# Varying a minibinder against a DUF3168 domain-containing protein

Target sequence: MASIYNDIRAALENKLANTANLPTGIAYENVSFSPTTGTSYLQTNFLPTLRRPAVRGLNPQQRYDGVFVVTAYTPEGNGPAAADSLANTILEAFEATTKISYSGDETITVSIDYAERQQGFLDAPWYYVPINIGWYVYNN

Starting binder: SREEILREYLETLREGVAAFLKRYRKIKRDPRYPSQHRDYLAEVFFRSFLRQLRQFREEFEEEMRRAQ

A model of the two together, with the target as the first chain:
Amino acid sequence: MASIYNDIRAALENKLANTANLPTGIAYENVSFSPTTGTSYLQTNFLPTLRRPAVRGLNPQQRYDGVFVVTAYTPEGNGPAAADSLANTILEAFEATTKISYSGDETITVSIDYAERQQGFLDAPWYYVPINIGWYVYNN
Amino acid sequence: SREEILREYLETLREGVAAFLKRYRKIKRDPRYPSQHRDYLAEVFFRSFLRQLRQFREEFEEEMRRAQ
């Protein structure tokens, strides 16, 4: 039980970390990270929502759902182009129907249901754009 | 049986709501983030949870239609 959520988180974080053309600085949950002013970085949040019995044709599996939020931080005051570029890269990496195979305690497949960019926000000295990534996993 | 399907549905809902509320409160209290970011994450989490409840209800209704 606890290992399935650890494996899902790892699958999503590894996919993000291995995506080209993104900042190497990633502020993972519960990990110290000190951003350098003027240098873009990413922040992640892993939010499982529901576990339920699988329906029709997926017996005896459970279905796990959740959202993975990736927030792109870029320096304020230079227009939105840098954030737009990072957001597009993340949207492509987590495009709906993407499947992410991961082998932790067991092999799982994380399926991407949707990836949606949100509006940008100012939080000086940053401009940030969240991307919401809906995921699900079928597992025994 | 229809009774078994209903019981499983109601138990899953009860467990799901309890787990949701526990995590929702943790998000709203997390000192690592600014308050507006906490509010944003809580809103995303709530909307995502509601989306999954709706889908689960649709699955339940389909199972009930097939159980005779």

All structures and binding outcomes here were computed, not measured.

## p.Glu59Arg

The p.Glu59Arg substitution was predicted to reduce affinity sharply. Glu59, on the binder's second helix, had formed a salt bridge with target Arg52 and rested against target Val55. Arginine kept neither contact, probably because the charge reversal turned attraction into repulsion. Glu59 stayed.

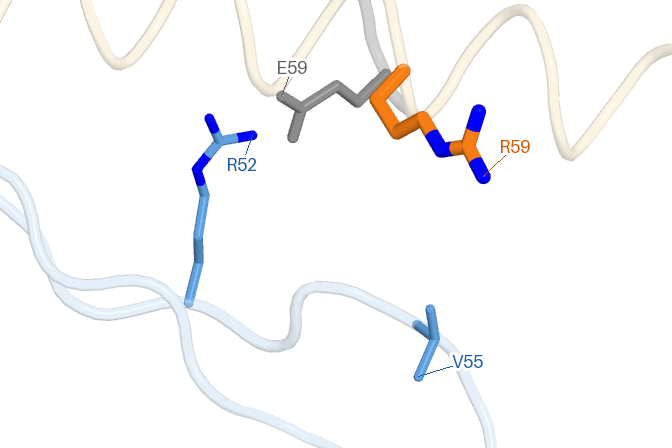
p.Glu59Arg beside target Arg52 and Val55, with the old side chain in gray, the new one in orange and target residues in blue. Only one of the repeated predictions is pictured each time, with dashes for its possible hydrogen bonds; some don't hold up in repeat predictions, and the text doesn't count them.

## p.Arg23His

Against the working design, still the starting sequence, p.Arg23His came out weaker in the prediction. From the first helix, Arg23 had hydrogen-bonded to the backbone of target Phe46 and leaned on target Leu47. Histidine, perhaps too short to reach, made no lasting contact and was discarded.

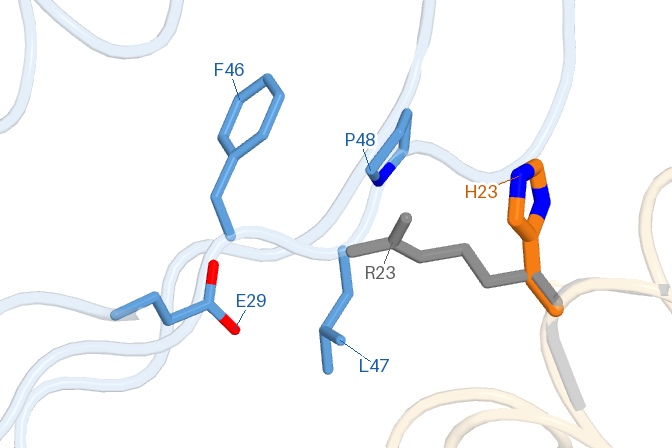
p.Arg23His with target Glu29, Phe46, Leu47 and Pro48.

## p.Phe49Leu

With p.Phe49Leu present, the binder's modelled hold loosened. Both side chains met target Thr49 from the second helix. Elsewhere, binder Leu53 gained target Leu50, but binder Arg23 and Phe56 lost target Leu47 and Pro53, respectively. The larger ring may have helped seat the helices, and it was retained.

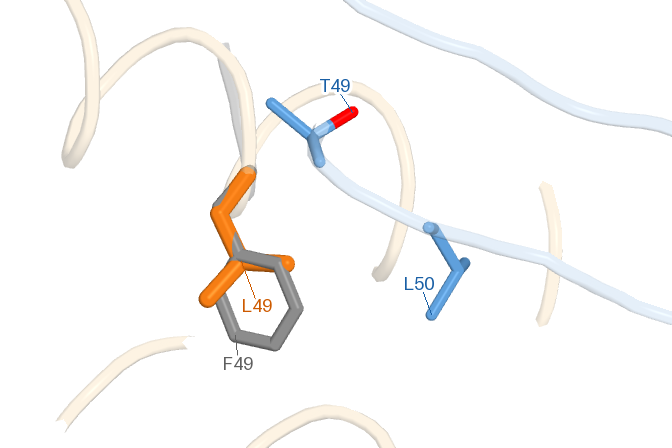
p.Phe49Leu with target Thr49 and Leu50.

## p.Tyr40Glu

The p.Tyr40Glu substitution was about neutral for predicted affinity. Tyr40, early in the second helix, had lain against target Gln118 and Pro130 and hydrogen-bonded to target Asn132. Glutamate instead met target Phe121 and Tyr128, hydrogen-bonding to the latter. The new contacts may have offset the old ones, along with losses at binder Arg23 and Phe56. Tyr40 remained.

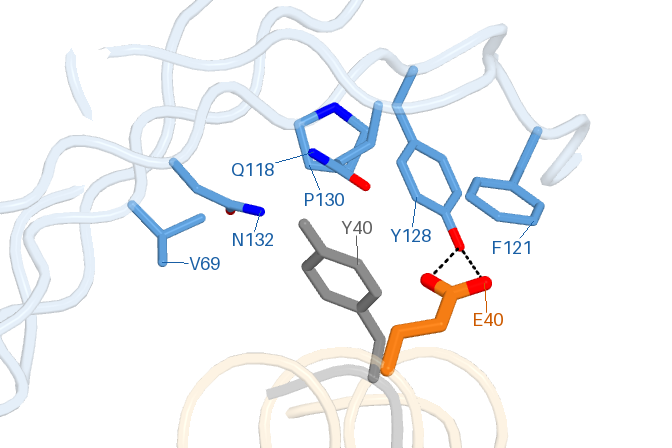
p.Tyr40Glu with target Val69, Gln118, Phe121, Tyr128, Pro130 and Asn132.

## p.Phe56Tyr

Compared with the working design, p.Phe56Tyr gave stronger predicted binding. Tyrosine kept this second-helix position's contacts with target Arg52 and Pro53, while binder Arg23 slipped off target Leu47. A hydroxyl could suit a ring lying beside a charged side chain, but no new hydrogen bond appeared, so the contacts left the gain unexplained. The working design now carried Tyr56.

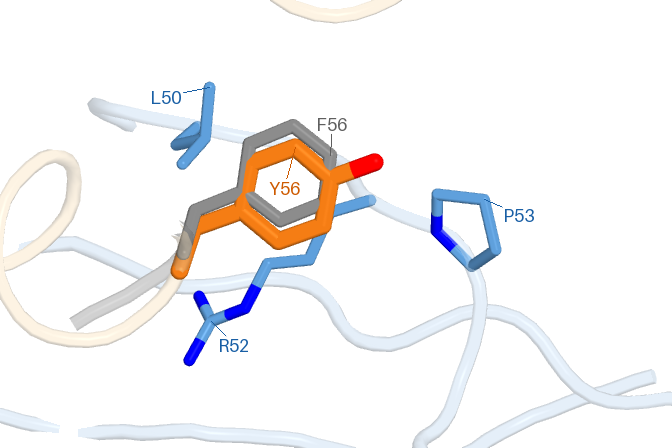
p.Phe56Tyr with target Leu50, Arg52 and Pro53.

## p.Glu63Lys

When p.Glu63Lys was introduced, the computed grip held roughly steady. Glu63, near the end of the second helix, had only grazed target Arg56, and lysine found no stable partner. With so little contact to lose, this charge reversal apparently mattered little. It was not adopted.

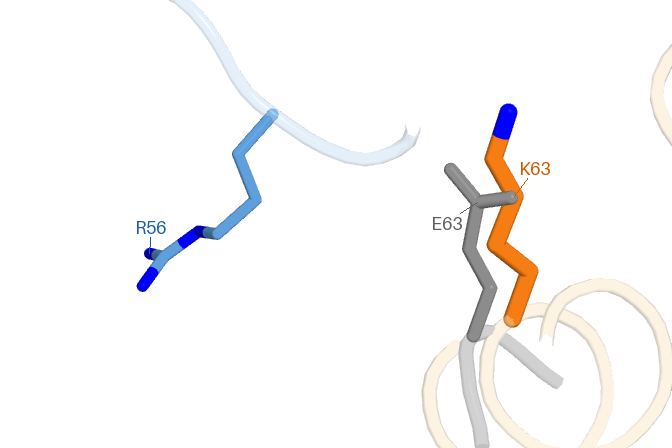
p.Glu63Lys with target Arg56.

## p.Glu59Asn

The p.Glu59Asn substitution lowered predicted affinity. Uncharged asparagine gave up the salt bridge to target Arg52 and the contact with target Val55, and binder Gln52 also lost its hydrogen bond to that arginine. Together with p.Glu59Arg, this suggested that removing the acid was costly and reversing its charge costlier still. Glu59 was kept.

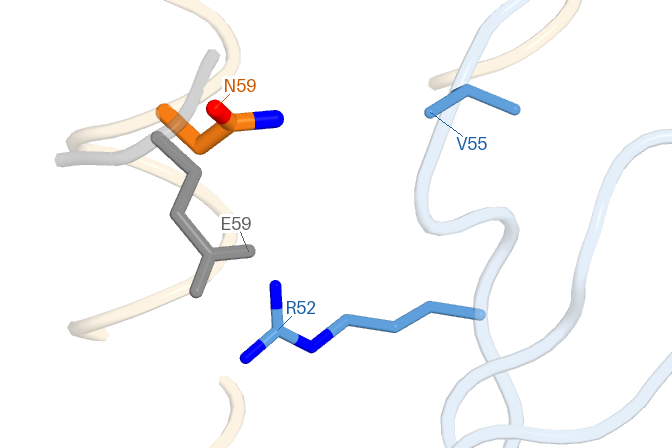
p.Glu59Asn with target Arg52 and Val55.

## p.Leu53Ile

Set beside the working design, p.Leu53Ile was about equivalent in predicted binding. Isoleucine settled against target Leu50, which leucine had only brushed from the second helix, but binder Thr12 lost target Pro53. The two hydrophobic isomers seemed interchangeable here, and Leu53 stayed.

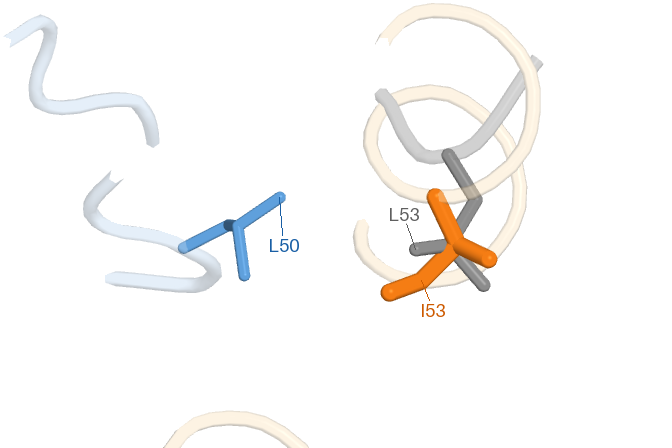
p.Leu53Ile with target Leu50.

## p.Arg23Asn

With p.Arg23Asn in place, the predicted hold slackened. In the working design Arg23 made only glancing contact with target Pro48, and asparagine made none that persisted. So small a loss hardly explained the result, although both shorter replacements had now fared worse, hinting that length or positive charge mattered. Arginine was retained.

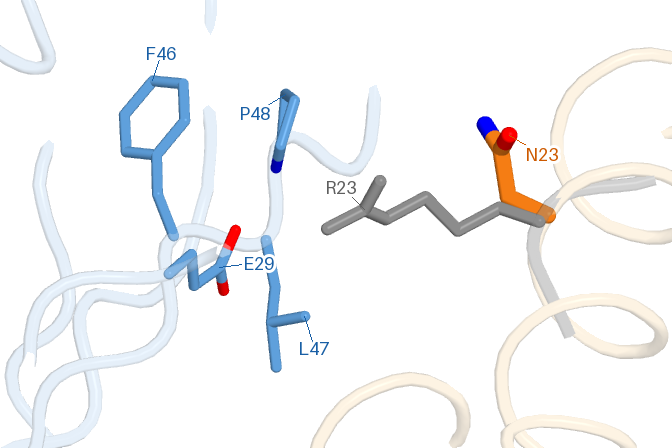
p.Arg23Asn with target Glu29, Phe46, Leu47 and Pro48.

## p.Gly16Ala

The p.Gly16Ala substitution reduced computed affinity. Both residues merely skimmed target Leu50 from the first helix, but the surroundings shifted. Binder Glu15 lost a salt bridge to target Arg51, binder Gln52 traded target Leu50 and Arg52 for a hydrogen bond to target Thr49, and binder Leu53 picked up target Leu50. Alanine usually favors helices, but its methyl group may have disturbed a close fit. Gly16 remained.

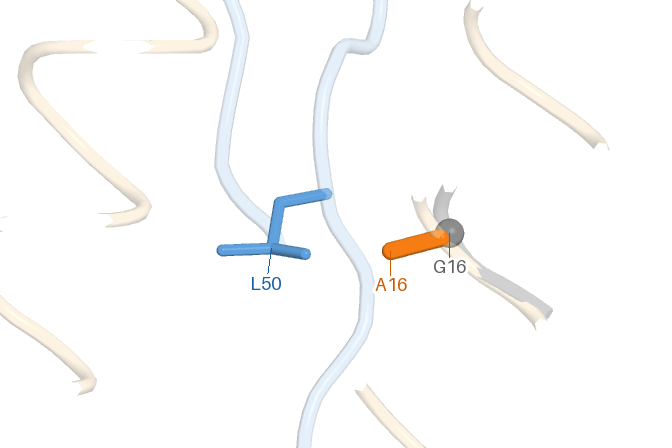
p.Gly16Ala with target Leu50.

## p.Gln52Ser

Relative to the working design, p.Gln52Ser was predicted to bind more strongly. Gln52, midway along the second helix, had lain against target Leu50 and Asp65 and hydrogen-bonded to target Arg52. Serine kept the first two contacts and hydrogen-bonded to target Thr49 and Asp65 instead.

Binder Thr12 lost target Pro53, but binder Gln55 gained a hydrogen bond to target Arg63, and binder Tyr56 and Glu63 met target Leu50 and Arg56, respectively. A small hydroxyl side chain plausibly let the helix nestle closer to the target's strands. Ser52 joined Tyr56 in the working design.

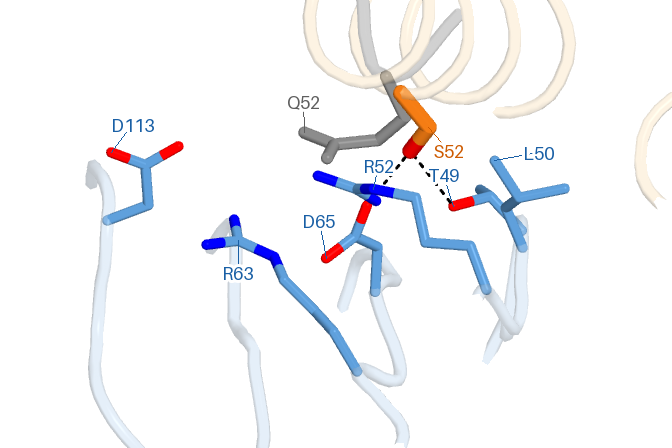
p.Gln52Ser with target Thr49, Leu50, Arg52, Arg63, Asp65 and Asp113.

## p.Glu8Asp

Given p.Glu8Asp, the binder's modelled hold stayed much the same. Aspartate, though shorter, preserved both of this first-helix position's interactions: contact with target Pro53 and a salt bridge to target Arg56. The change was not carried forward.

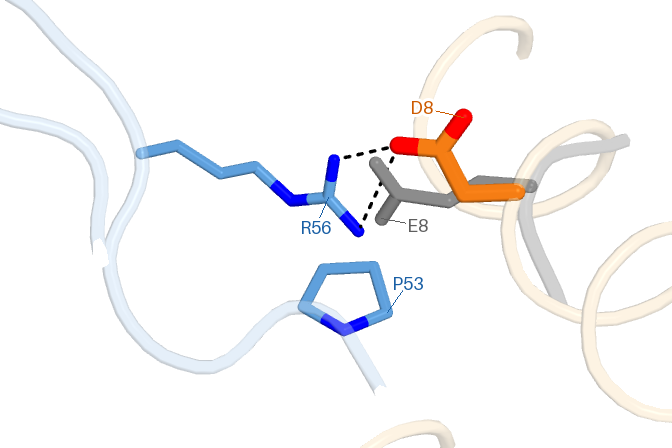
p.Glu8Asp with target Pro53 and Arg56.

## p.Arg32Ala

The p.Arg32Ala substitution left predicted affinity essentially unchanged. Arg32, in the loop between the binder's helices, had only flanked target Asn30, and alanine lost even that. The long side chain appeared to contribute little, but it was left in place.

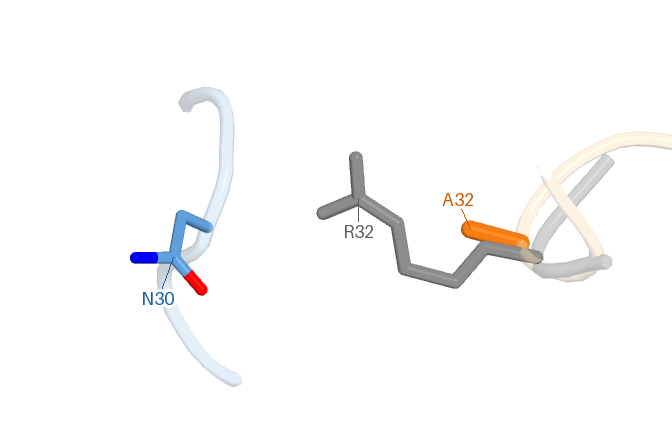
p.Arg32Ala with target Asn30.

## p.Glu8Thr

Against the working design, p.Glu8Thr was roughly level in the prediction. Threonine still touched target Pro53 but could not form the salt bridge to target Arg56. That ion pair therefore looked dispensable, perhaps because water competes well for charges beside a target loop. Glu8 stayed.

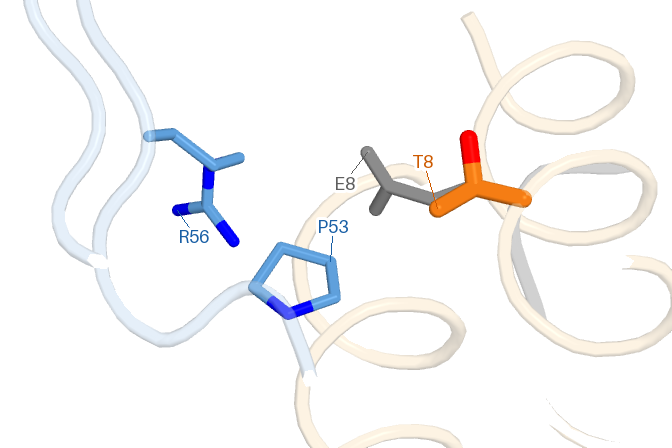
p.Glu8Thr with target Pro53 and Arg56.

## p.Arg32Gln

With p.Arg32Gln present, the expected hold hardly moved. Glutamine brushed target Asn30 as arginine had, while binder Gln36 lost contact with target Phe121. As with alanine, removing this loop charge seemed harmless, and the working design stayed as it was.

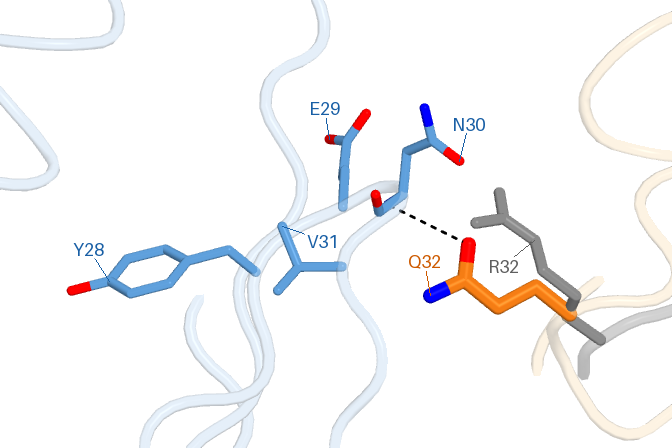
p.Arg32Gln with target Tyr28, Glu29, Asn30 and Val31.

## p.His37Met

The p.His37Met substitution enhanced predicted affinity. His37, near the start of the second helix, had hydrogen-bonded to target Tyr73. Methionine gave that up and lay against target Tyr128, to which binder Gln36 gained a hydrogen bond. Flexible, sulfur-containing side chains often fit well against aromatic rings, which may have outweighed the lost polar contact. Met37 entered the working design.

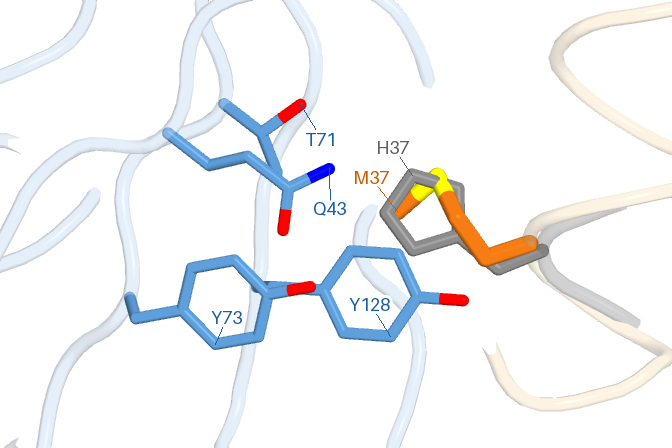
p.His37Met with target Gln43, Thr71, Tyr73 and Tyr128.

## p.Arg57His

Compared with the working design, p.Arg57His gave similar computed binding. Neither residue engaged the target consistently from this spot on the second helix, which probably explained the tolerance. Binder Ile5 gained a contact with target Arg56 to no evident benefit, and Arg57 was kept.

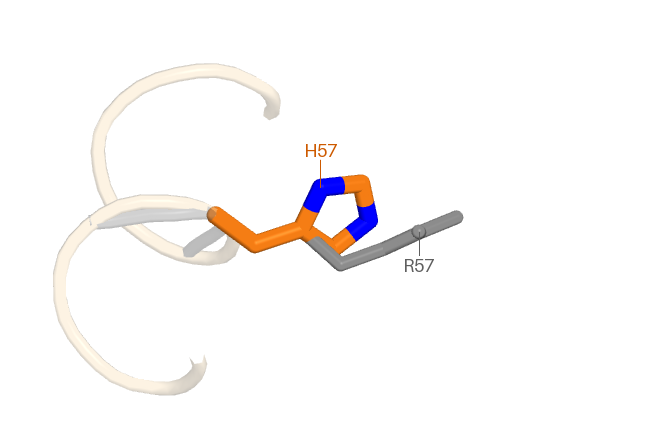
p.Arg57His, with no target residue near enough to be drawn.

## p.Glu8Thr alongside Met37

When p.Glu8Thr was tried on the design carrying Met37, the predicted grip held about steady. Threonine again kept target Pro53 and forfeited the salt bridge to target Arg56, and this time binder Tyr56 lost target Pro53. The charge still seemed optional, though Glu8 remained.

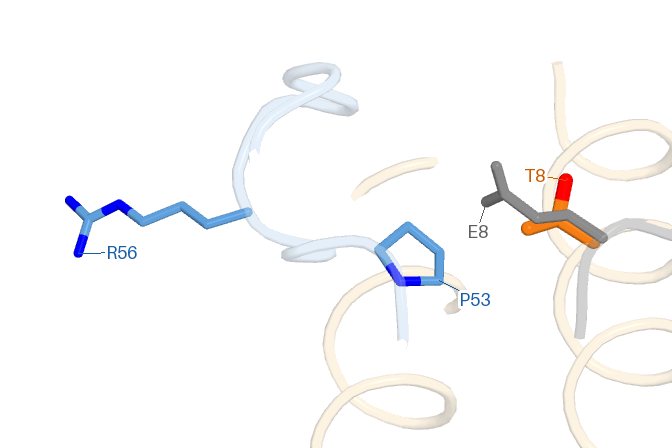
p.Glu8Thr with target Pro53 and Arg56.

## p.Arg51Lys

The p.Arg51Lys substitution was close to neutral for modelled affinity. Lysine preserved the salt bridge from the second helix to target Asp113 but dropped arginine's contact with target Tyr114, and binder Gln55 lost its hydrogen bond to target Arg63. Keeping the positive charge may have been enough. The change was not adopted.

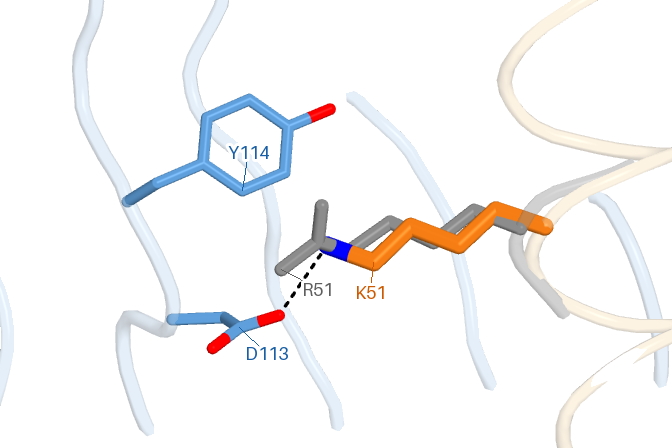
p.Arg51Lys with target Asp113 and Tyr114.

## What this target wants from a binder

The best design combined p.His37Met + p.Gln52Ser + p.Phe56Tyr. It was predicted to bind far better than the starting binder, with a confidently modelled interface.

Final binder: SREEILREYLETLREGVAAFLKRYRKIKRDPRYPSQMRDYLAEVFFRSFLRSLRQYREEFEEEMRRAQ

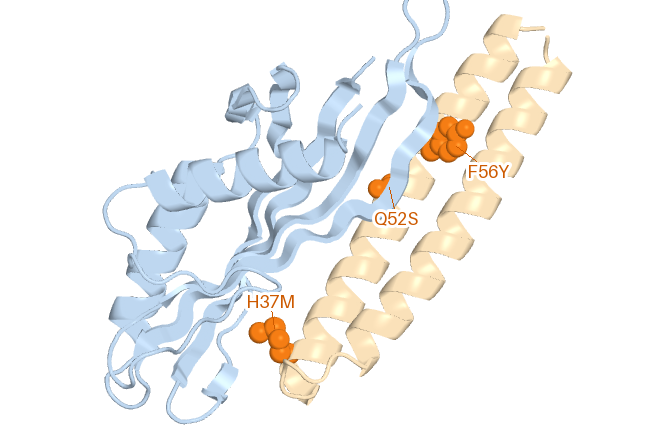
The final complex, with the target in pale blue, the binder in pale orange and the side chains that differ from the start as orange spheres.

The predictions favored a binder whose second helix lay along the target's strands. Binder Leu41, Val44 and Phe45 supplied hydrophobic contact with target Val69, Val67 and Leu47, respectively, while binder Tyr33 and Ser48 hydrogen-bonded to target Asn45 and Tyr114. None of these five was varied, so their importance rested on the structures alone.

Among the binder positions tested, the models preferred methionine at 37 against target Tyr128, a small hydroxyl at 52 for target Thr49 and Asp65, and tyrosine at 56 over target Leu50, Arg52 and Pro53. They also favored an acid at 59 facing target Arg52, phenylalanine at 49, arginine at 23 and glycine at 16. Either arginine or lysine at 51 could pair with target Asp113, and positions 8, 32, 40, 53, 57 and 63 tolerated the replacements tried.

The clearest thing to avoid, by these predictions, was a positive charge at binder position 59. Neutralizing that acid, shortening Arg23, replacing the ring of Phe49 with leucine and adding bulk at Gly16 also weakened predicted binding.